# Minibinder design against a Sulfurimonas hemerythrin-like protein

The target is a hemerythrin-like domain-containing protein from Sulfurimonas, possibly one domain of it. Its site is mostly helical, with leucine, methionine, isoleucine and phenylalanine side chains set among charged ones.

Target sequence: MFFSFFSSKNQKLVKKWKSEHEEMVISAHKIIAAYSLDDKDSVRKELITLRKLALEHLMLEDIELFKLLREDKDLEENTEEKIREFRDTFRDTKSSLLDFLREYTQEDAQLDKRFFDIFSNIVSVLSKRIDFEENNLYISLEEK

Starting binder, 71 residues: SDSEANDREIPAVRQTVRPYLQMGGGNPSERDVRKLKKALRRALRLIKNGASREKIEKAKKKLARALLKVV

Folding the sequences together gives this model.
Amino acid sequence: MFFSFFSSKNQKLVKKWKSEHEEMVISAHKIIAAYSLDDKDSVRKELITLRKLALEHLMLEDIELFKLLREDKDLEENTEEKIREFRDTFRDTKSSLLDFLREYTQEDAQLDKRFFDIFSNIVSVLSKRIDFEENNLYISLEEK
Amino acid sequence: SDSEANDREIPAVRQTVRPYLQMGGGNPSERDVRKLKKALRRALRLIKNGASREKIEKAKKKLARALLKVV
């Protein structure tokens, strides 16, 4: 496939968003490792980091995707539909992630087996969502 | 043009922030709500006035951090 010599605005955004995905995945793995070592202080600290990374990424990404939807004259109908589908589909995953992180960054949160089982499921869902974004939505944005 | 891009970003910021406020089970303090409103106004003002991309991105990050304290 032929690639442009120059980075477009969307290519720069995708590169930034992929980097933010990597930061979130690394943070999630640090939590898993700390939990397996029974290092609750590190789990608590890294949950705070993950919450900040997740909200910043999700909010900033949403702003840019919404901007693209408002530029209808420059956006292909197929790409616009993918952005709308992504936002609708991702809303529940986003809510679940942020609600979980709010709960488990509270001072009195119990970092027990229930916490870890829920967290592990959320990480699995997040990973599938990241794969969908990077292998589908972001490719369509870069081709613009 | 920069002016047209800025005009479209202002409603994007407003419309993006609204659903995050609806997700919260939190009970934010009046101080945290005031800080959120200030951060939102600053971000929108910088966008409207055509501030540098760097300043606008920094303001949007500060807005996200203020939102964390409310949600």
């Amino acid at each position: 496939m032929f690639f442009s010599f120059f980075s477009s605005k969307n290519q720069k955004l995708v590169k930034k968003w992929k980097s933010e995905h990597e930061e979130m995945v690394i943070s999630a793995h640090k939590i898993i490792a700390a939990y397996s070592l029974d290092d609750k202080d590190s789990v608590r600290k890294e949950l705070i980091t993950l919450r900040k990374l997740a909200l910043e990424h999700l909010m900033l990404e949403d702003i840019e995707l919404f901007k693209l939807l408002r530029e209808d004259k420059d956006l292909e109908e197929n790409t616009e539909e993918k952005i709308r589908e992504f936002r609708d589909t991702f809303r529940d995953t986003k809510s679940s992630l942020l609600d979980f992180l709010r709960e488990y960054t509270q001072e009195d949160a119990q970092l027990d087996k229930r916490f870890f089982d829920i967290f592990s499921n959320i990480v699995s869902v997040l990973s599938k969502r990241i794969d969908f974004e990077e292998n589908n939505l972001y490719i369509s944005l870069e081709e613009k | 043009s920069d002016s047209e891009a800025n005009d479209r970003e202002i409603p994007a910021v407003r419309q993006t922030v609204r659903p995050y406020l609806q997700m919260g089970g939190g009970n934010p303090s009046e101080r945290d709500v005031r800080k959120l409103k200030k951060a939102l106004r600053r971000a929108l003002r910088l966008i409207k006035n055509g501030a540098s991309r760097e300043k606008i991105e920094k303001a949007k990050k500060k807005l996200a951090r203020a939102l964390l304290k409310v949600v």

All structures and binding effects here are computed, not measured. The binder meets the target mainly through helices 1 and 3. Each candidate is a mutation of the parent, meaning the best design so far, and is compared with it. Residues are the binder's unless marked as the target's.

1. L63→F. L63, in helix 3, rests against target M59. Status of L63→F: predicted affinity greatly diminished. The variant cannot be placed reliably on the target. Phenylalanine is still hydrophobic, so the likely problem is fitting a larger, rigid ring.

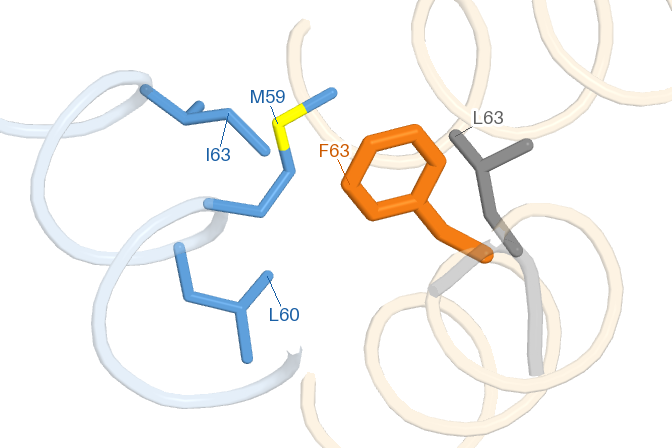
L63→F near target M59, L60 and I63, with the old side chain gray, the new one orange and target residues blue. In every panel, a dashed line is a polar contact in that particular model; the discussion ignores those that don't recur across predictions.

2. Y20→F. Y20, in helix 1, contacts target L55, L58, M59, K94 and L98, and hydrogen-bonds to target D62 and the backbone of target L58 and M59. By the model's reckoning, the variant is a far weaker binder, with no dependable pose. Only the hydroxyl is removed, which suggests that its hydrogen bonds anchor the ring.

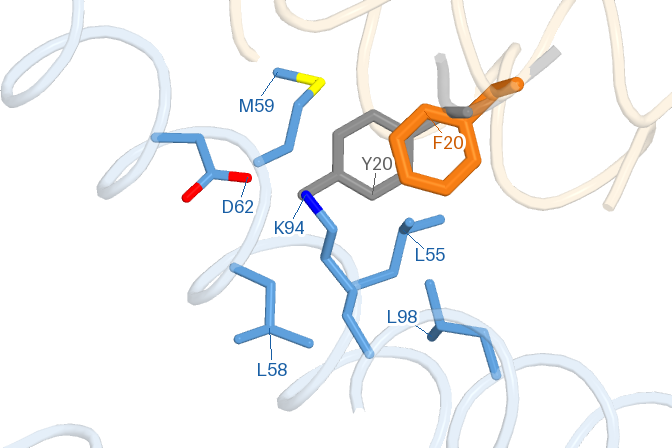
Y20→F among target L55, L58, M59, D62, K94 and L98.

3. V13→M. V13, in helix 1, lies against target I63. Scoring V13→M suggests much poorer binding. The prediction settles on no clear complex, perhaps because methionine is too long for a space that suits compact valine.

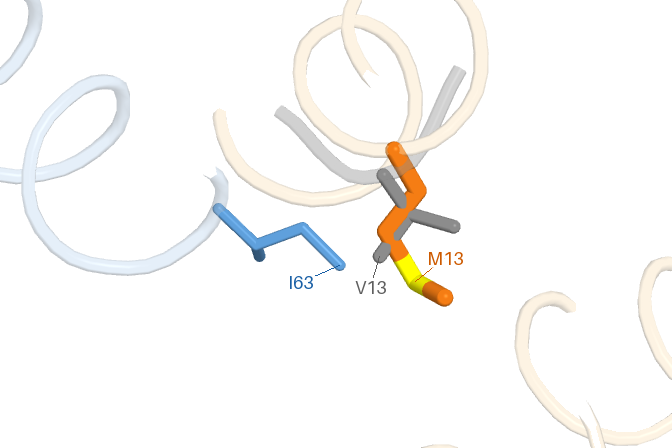
V13→M beside target I63.

4. K61→R. K61, in helix 3, only grazes target L60. Flag on K61→R: possible no-op for predicted affinity. Arginine packs against target L60 and forms salt bridges with target E20 and E56, but also approaches the positive target K16. Repulsion and the cost of shedding water may offset the new contacts. The parent keeps K61.

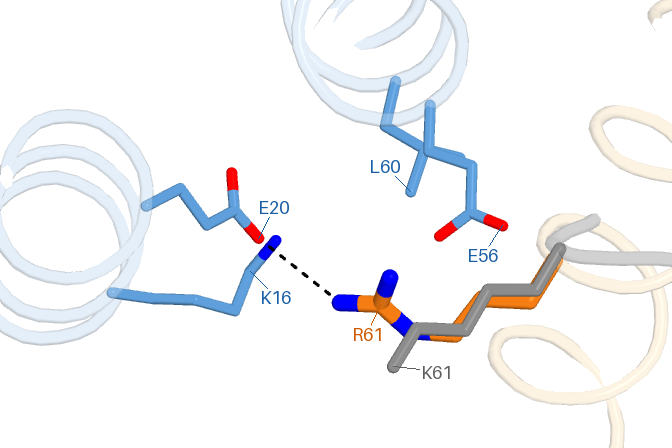
K61→R with target K16, E20, E56 and L60.

5. G26→Q. G26, in a loop, brushes target R102. Status of G26→Q: predicted affinity diminished. Glutamine finds no lasting partner on the target, and may restrict a loop that benefits from glycine's backbone freedom.

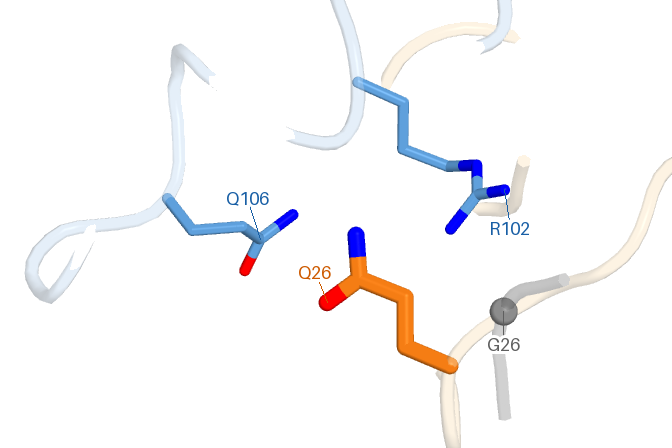
G26→Q near target R102 and Q106.

6. G25→A. The neighboring loop glycine also makes marginal contact with target R102. By the model's reckoning, the variant is a weaker binder, and its placement is uncertain. So light a contact hardly explains this; the loop may need a backbone shape that alanine disfavors.

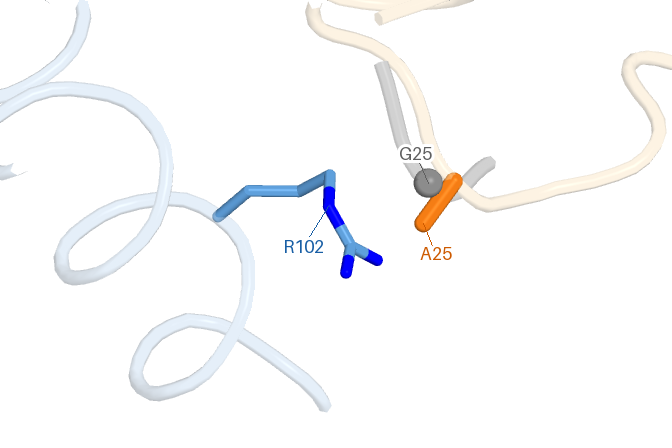
G25→A near target R102.

7. A12→M. A12, in helix 1, sits against target F66 and K67. Scoring A12→M suggests far poorer binding, and no trustworthy pose emerges. The helix probably passes too close to the target here to accommodate a long side chain.

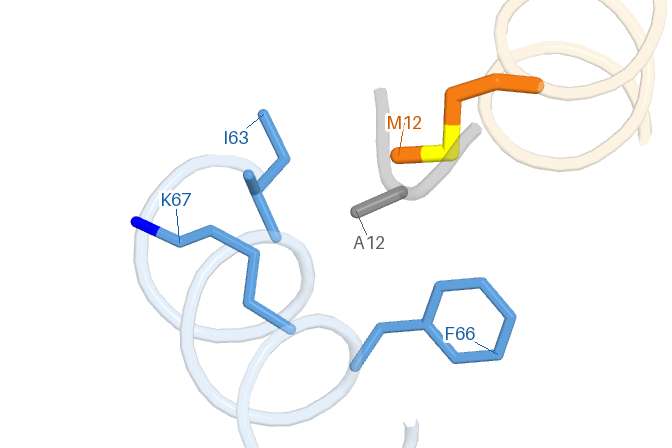
A12→M overlaid on the parent's pose, with target I63, F66 and K67.

8. E9→K. E9, in helix 1, packs against target K67 but lies near the like-charged target E64. Flag on E9→K: possible large loss of predicted affinity. The binding mode is unresolved. Reversing the charge could relieve repulsion from target E64, but plausibly creates a worse conflict with target K67.

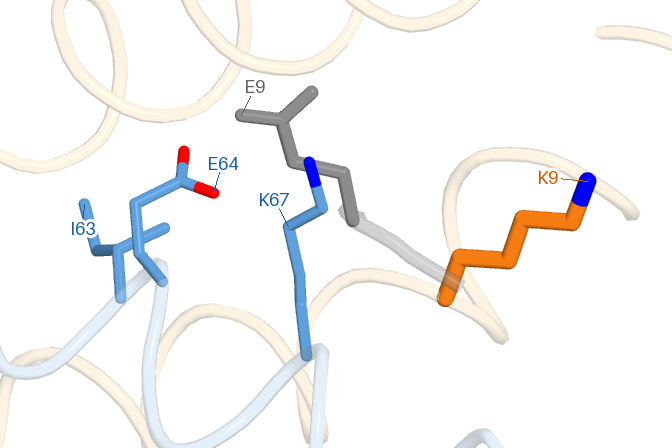
E9→K overlaid on the parent's pose, with target I63, E64 and K67.

9. E57→A. E57, in helix 3, also places a negative charge near target E64. Status of E57→A: predicted affinity diminished. Alanine makes no consistent target contact. Elsewhere, the V71 backbone gains a hydrogen bond to target R51, and T16 loses its packing with target M59. Removing an apparent repulsion does not help, possibly because E57 supports the binder's own structure.

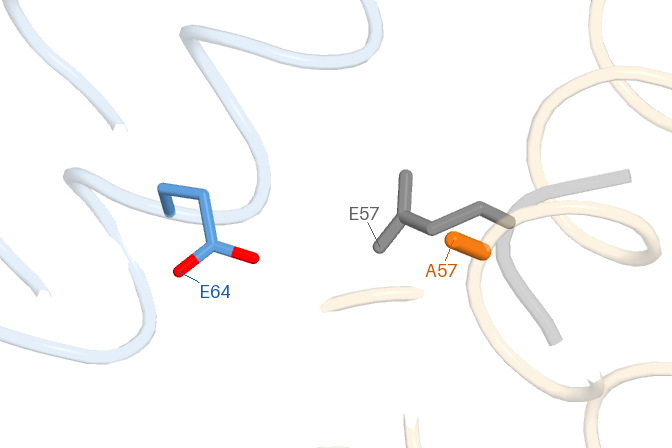
E57→A near target E64.

10. E9→D. This keeps the negative charge beside target E64 and K67 but shortens the side chain by one carbon. By the model's reckoning, the variant is a far weaker binder, without a credible pose. Taken with E9→K, this suggests that both charge and length matter. Aspartate is also a poorer helix former than glutamate.

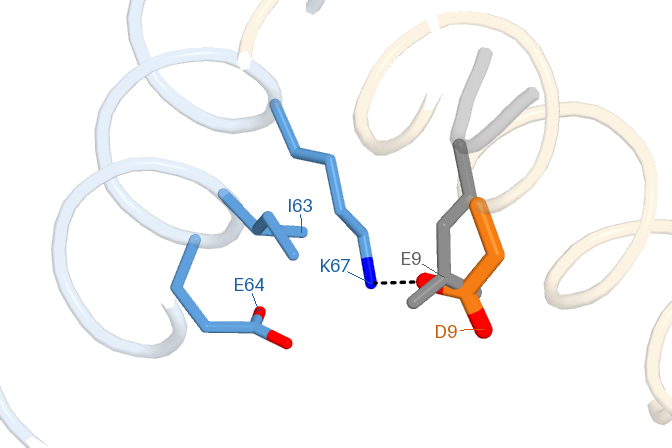
E9→D with target I63, E64 and K67.

11. L68→W. L68, in helix 3, contacts target R51, K52 and L55, and its backbone hydrogen-bonds to target R51. Scoring L68→W suggests poorer binding. Tryptophan retains packing with target R51 and L55 but loses target K52 and the hydrogen bond. K60 newly touches target I63, and L67 touches target M59. The bulky ring seems to shift the helix unfavorably.

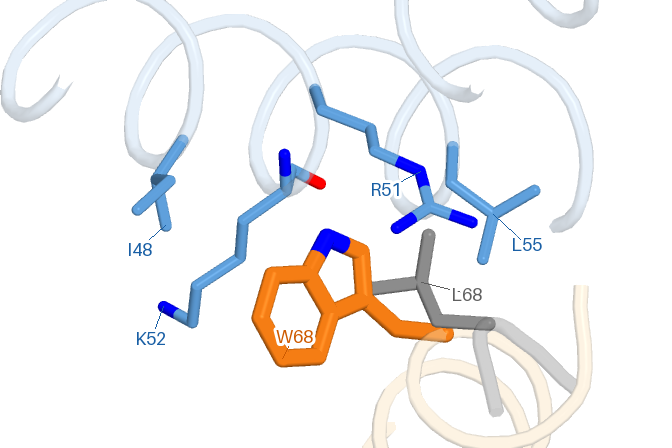
L68→W with target I48, R51, K52 and L55.

12. T16→Y. T16, in helix 1, nestles against target M59, D62 and I63. Flag on T16→Y: possible large loss of predicted affinity. No consistent docking is found, probably because a small residue with three close neighbors leaves little room for a ring.

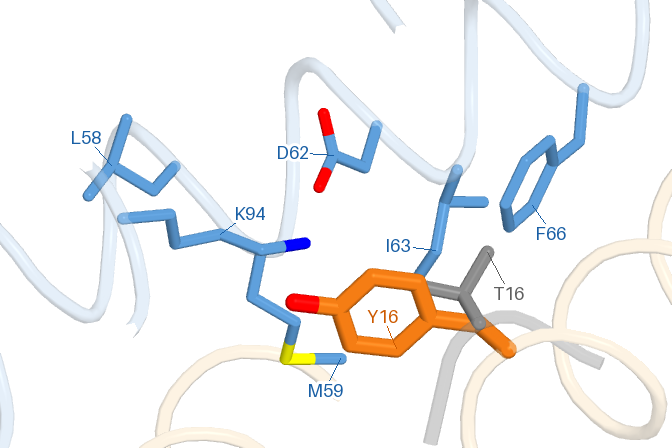
T16→Y among target L58, M59, D62, I63, F66 and K94.

13. L67→E. L67, in helix 3, leans on target L55. Status of L67→E: predicted affinity sharply diminished. The complex cannot be modelled with confidence. A carboxylate is costly to bury, and presumably cannot replace this leucine-to-leucine contact.

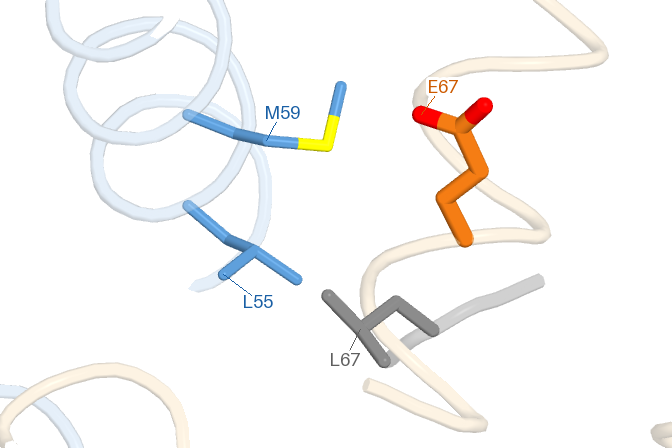
L67→E overlaid on the parent's pose, with target L55 and M59.

14. L63→K. This puts a charged residue in place of the leucine contacting target M59. By the model's reckoning, the variant is a much weaker binder, with no reliable placement. Together with L63→F, it suggests that the position needs a side chain that is both nonpolar and modest in size.

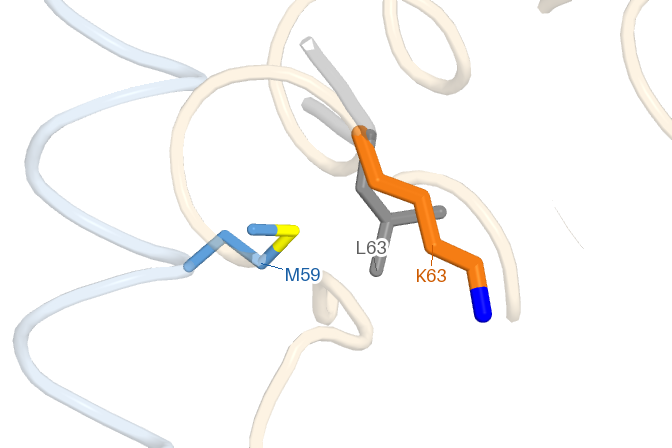
L63→K beside target M59.

15. P11→A. P11, in helix 1, touches target R70. Scoring P11→A suggests far better binding, and the variant becomes the parent. Alanine keeps that contact. E9 gains a salt bridge with target K67, K60 packs against target I63, and the V71 backbone hydrogen-bonds to target R51. Proline lacks the amide hydrogen used in helical hydrogen bonding, so replacing it probably lets helix 1 form and seat better.

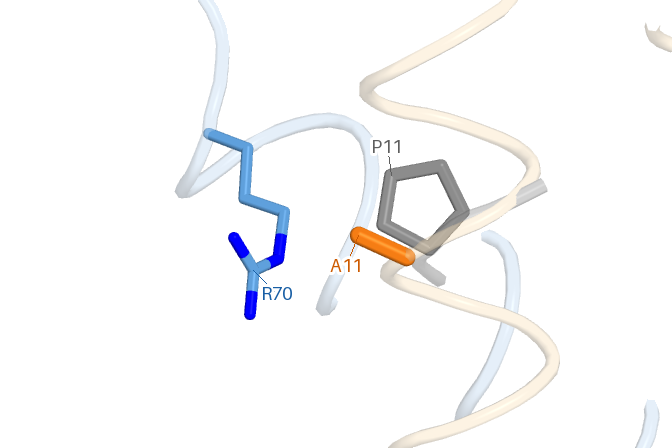
P11→A beside target R70.

16. P19→E. P19, also in helix 1, has no persistent target contact. Flag on P19→E: possible large gain in predicted affinity. This becomes the parent, carrying P11→A with it. Glutamate packs against target F66 and forms a salt bridge with target R87, despite lying near the acidic target D62. Y20 trades packing with target L55 for target L58, and M23 reaches target K94. Both the new contacts and the removal of proline may contribute; this candidate cannot separate them.

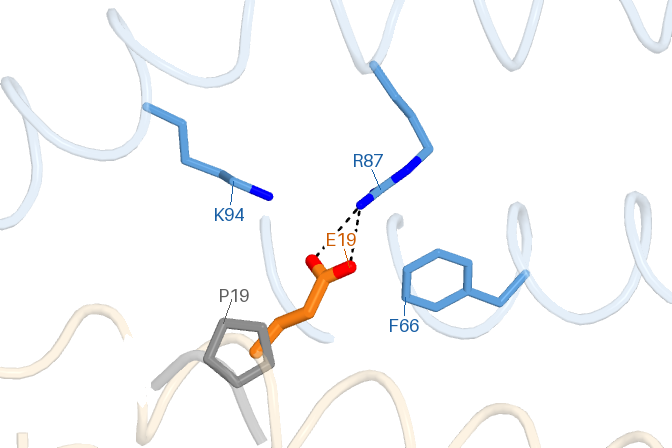
P19→E with target F66, R87 and K94.

17. L63→V. In the new parent, L63 still rests on target M59. Status of L63→V: predicted affinity retained. Valine preserves the contact, and the parent keeps leucine. A compact aliphatic residue appears sufficient, although phenylalanine and lysine were tested on an earlier parent.

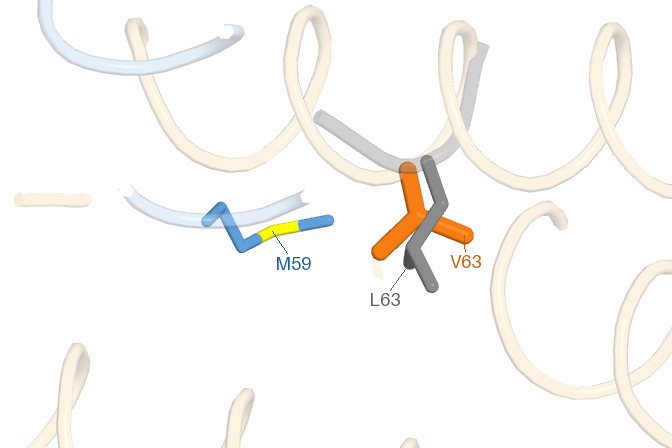
L63→V beside target M59.

18. T16→Y. The mutation returns on the current parent, where T16 contacts target M59, I63 and F66. By the model's reckoning, the variant is a far weaker binder, again lacking a dependable pose. The same result on two parents strengthens the inference that space here is tight.

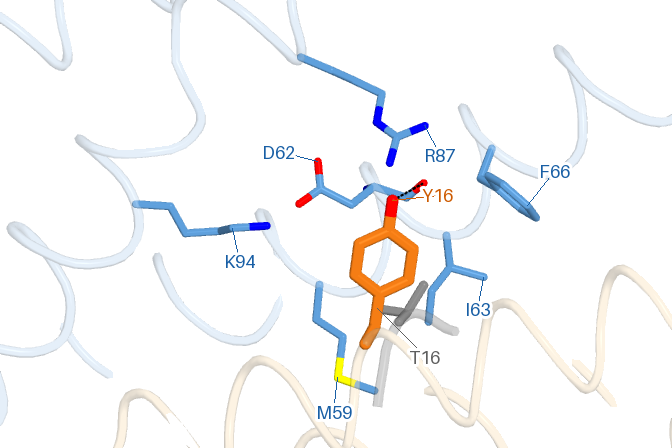
T16→Y among target M59, D62, I63, F66, R87 and K94.

19. A12→G. A12 still lies against target F66 and K67. Scoring A12→G suggests poorer binding, so the parent stands. Glycine only skims target I63 and F66. Also lost are the E9 salt bridge to target K67, a Q15 hydrogen bond to target R70, and T16 packing with target F66. With A12→M, this suggests that alanine's methyl fills a small space while helping to steady the helix.

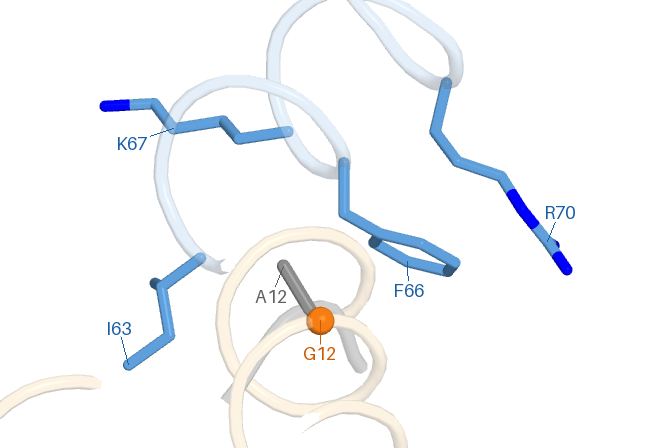
A12→G with target I63, F66, K67 and R70.

The best design overall is P11→A/P19→E. It has a confidently modelled interface and is predicted to bind far better than the starting binder.

Final sequence: SDSEANDREIAAVRQTVREYLQMGGGNPSERDVRKLKKALRRALRLIKNGASREKIEKAKKKLARALLKVV

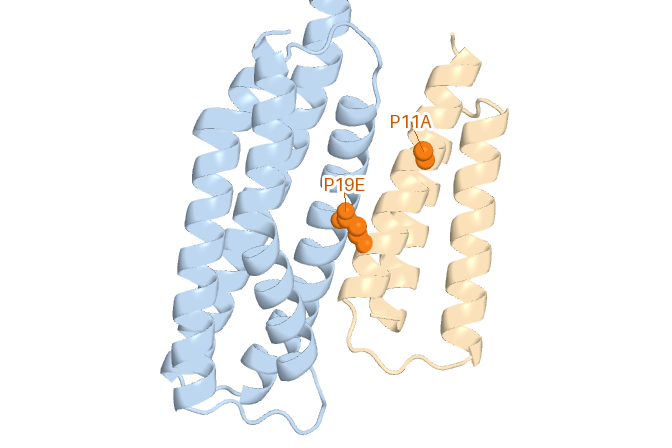
The whole final complex, with the target pale blue, the binder pale orange and the side chains that differ from the start as orange spheres.

The predictions favor a binder whose helix 1, free of the prolines at 11 and 19, lies closely along target M59, I63 and F66. That face calls for small side chains: alanine at 12, valine at 13 and threonine at 16. Position 20 needs tyrosine, whose hydroxyl appears to secure it at target D62 and the nearby backbone. Glutamates at 9 and 19 pair with target K67 and R87. On helix 3, aliphatic residues suit the surface around target L55 and M59: leucine or valine at 63, and leucine at 67 and 68.

The predictions disfavor extra bulk at 12, 13, 16, 63 and 68, glycine at 12, a charge at 63 or 67, and replacing the loop glycines at 25 and 26. Charge pairing alone is a poor guide, since the added salt bridges at 61 bring no predicted gain and removing a like charge at 57 brings a predicted loss.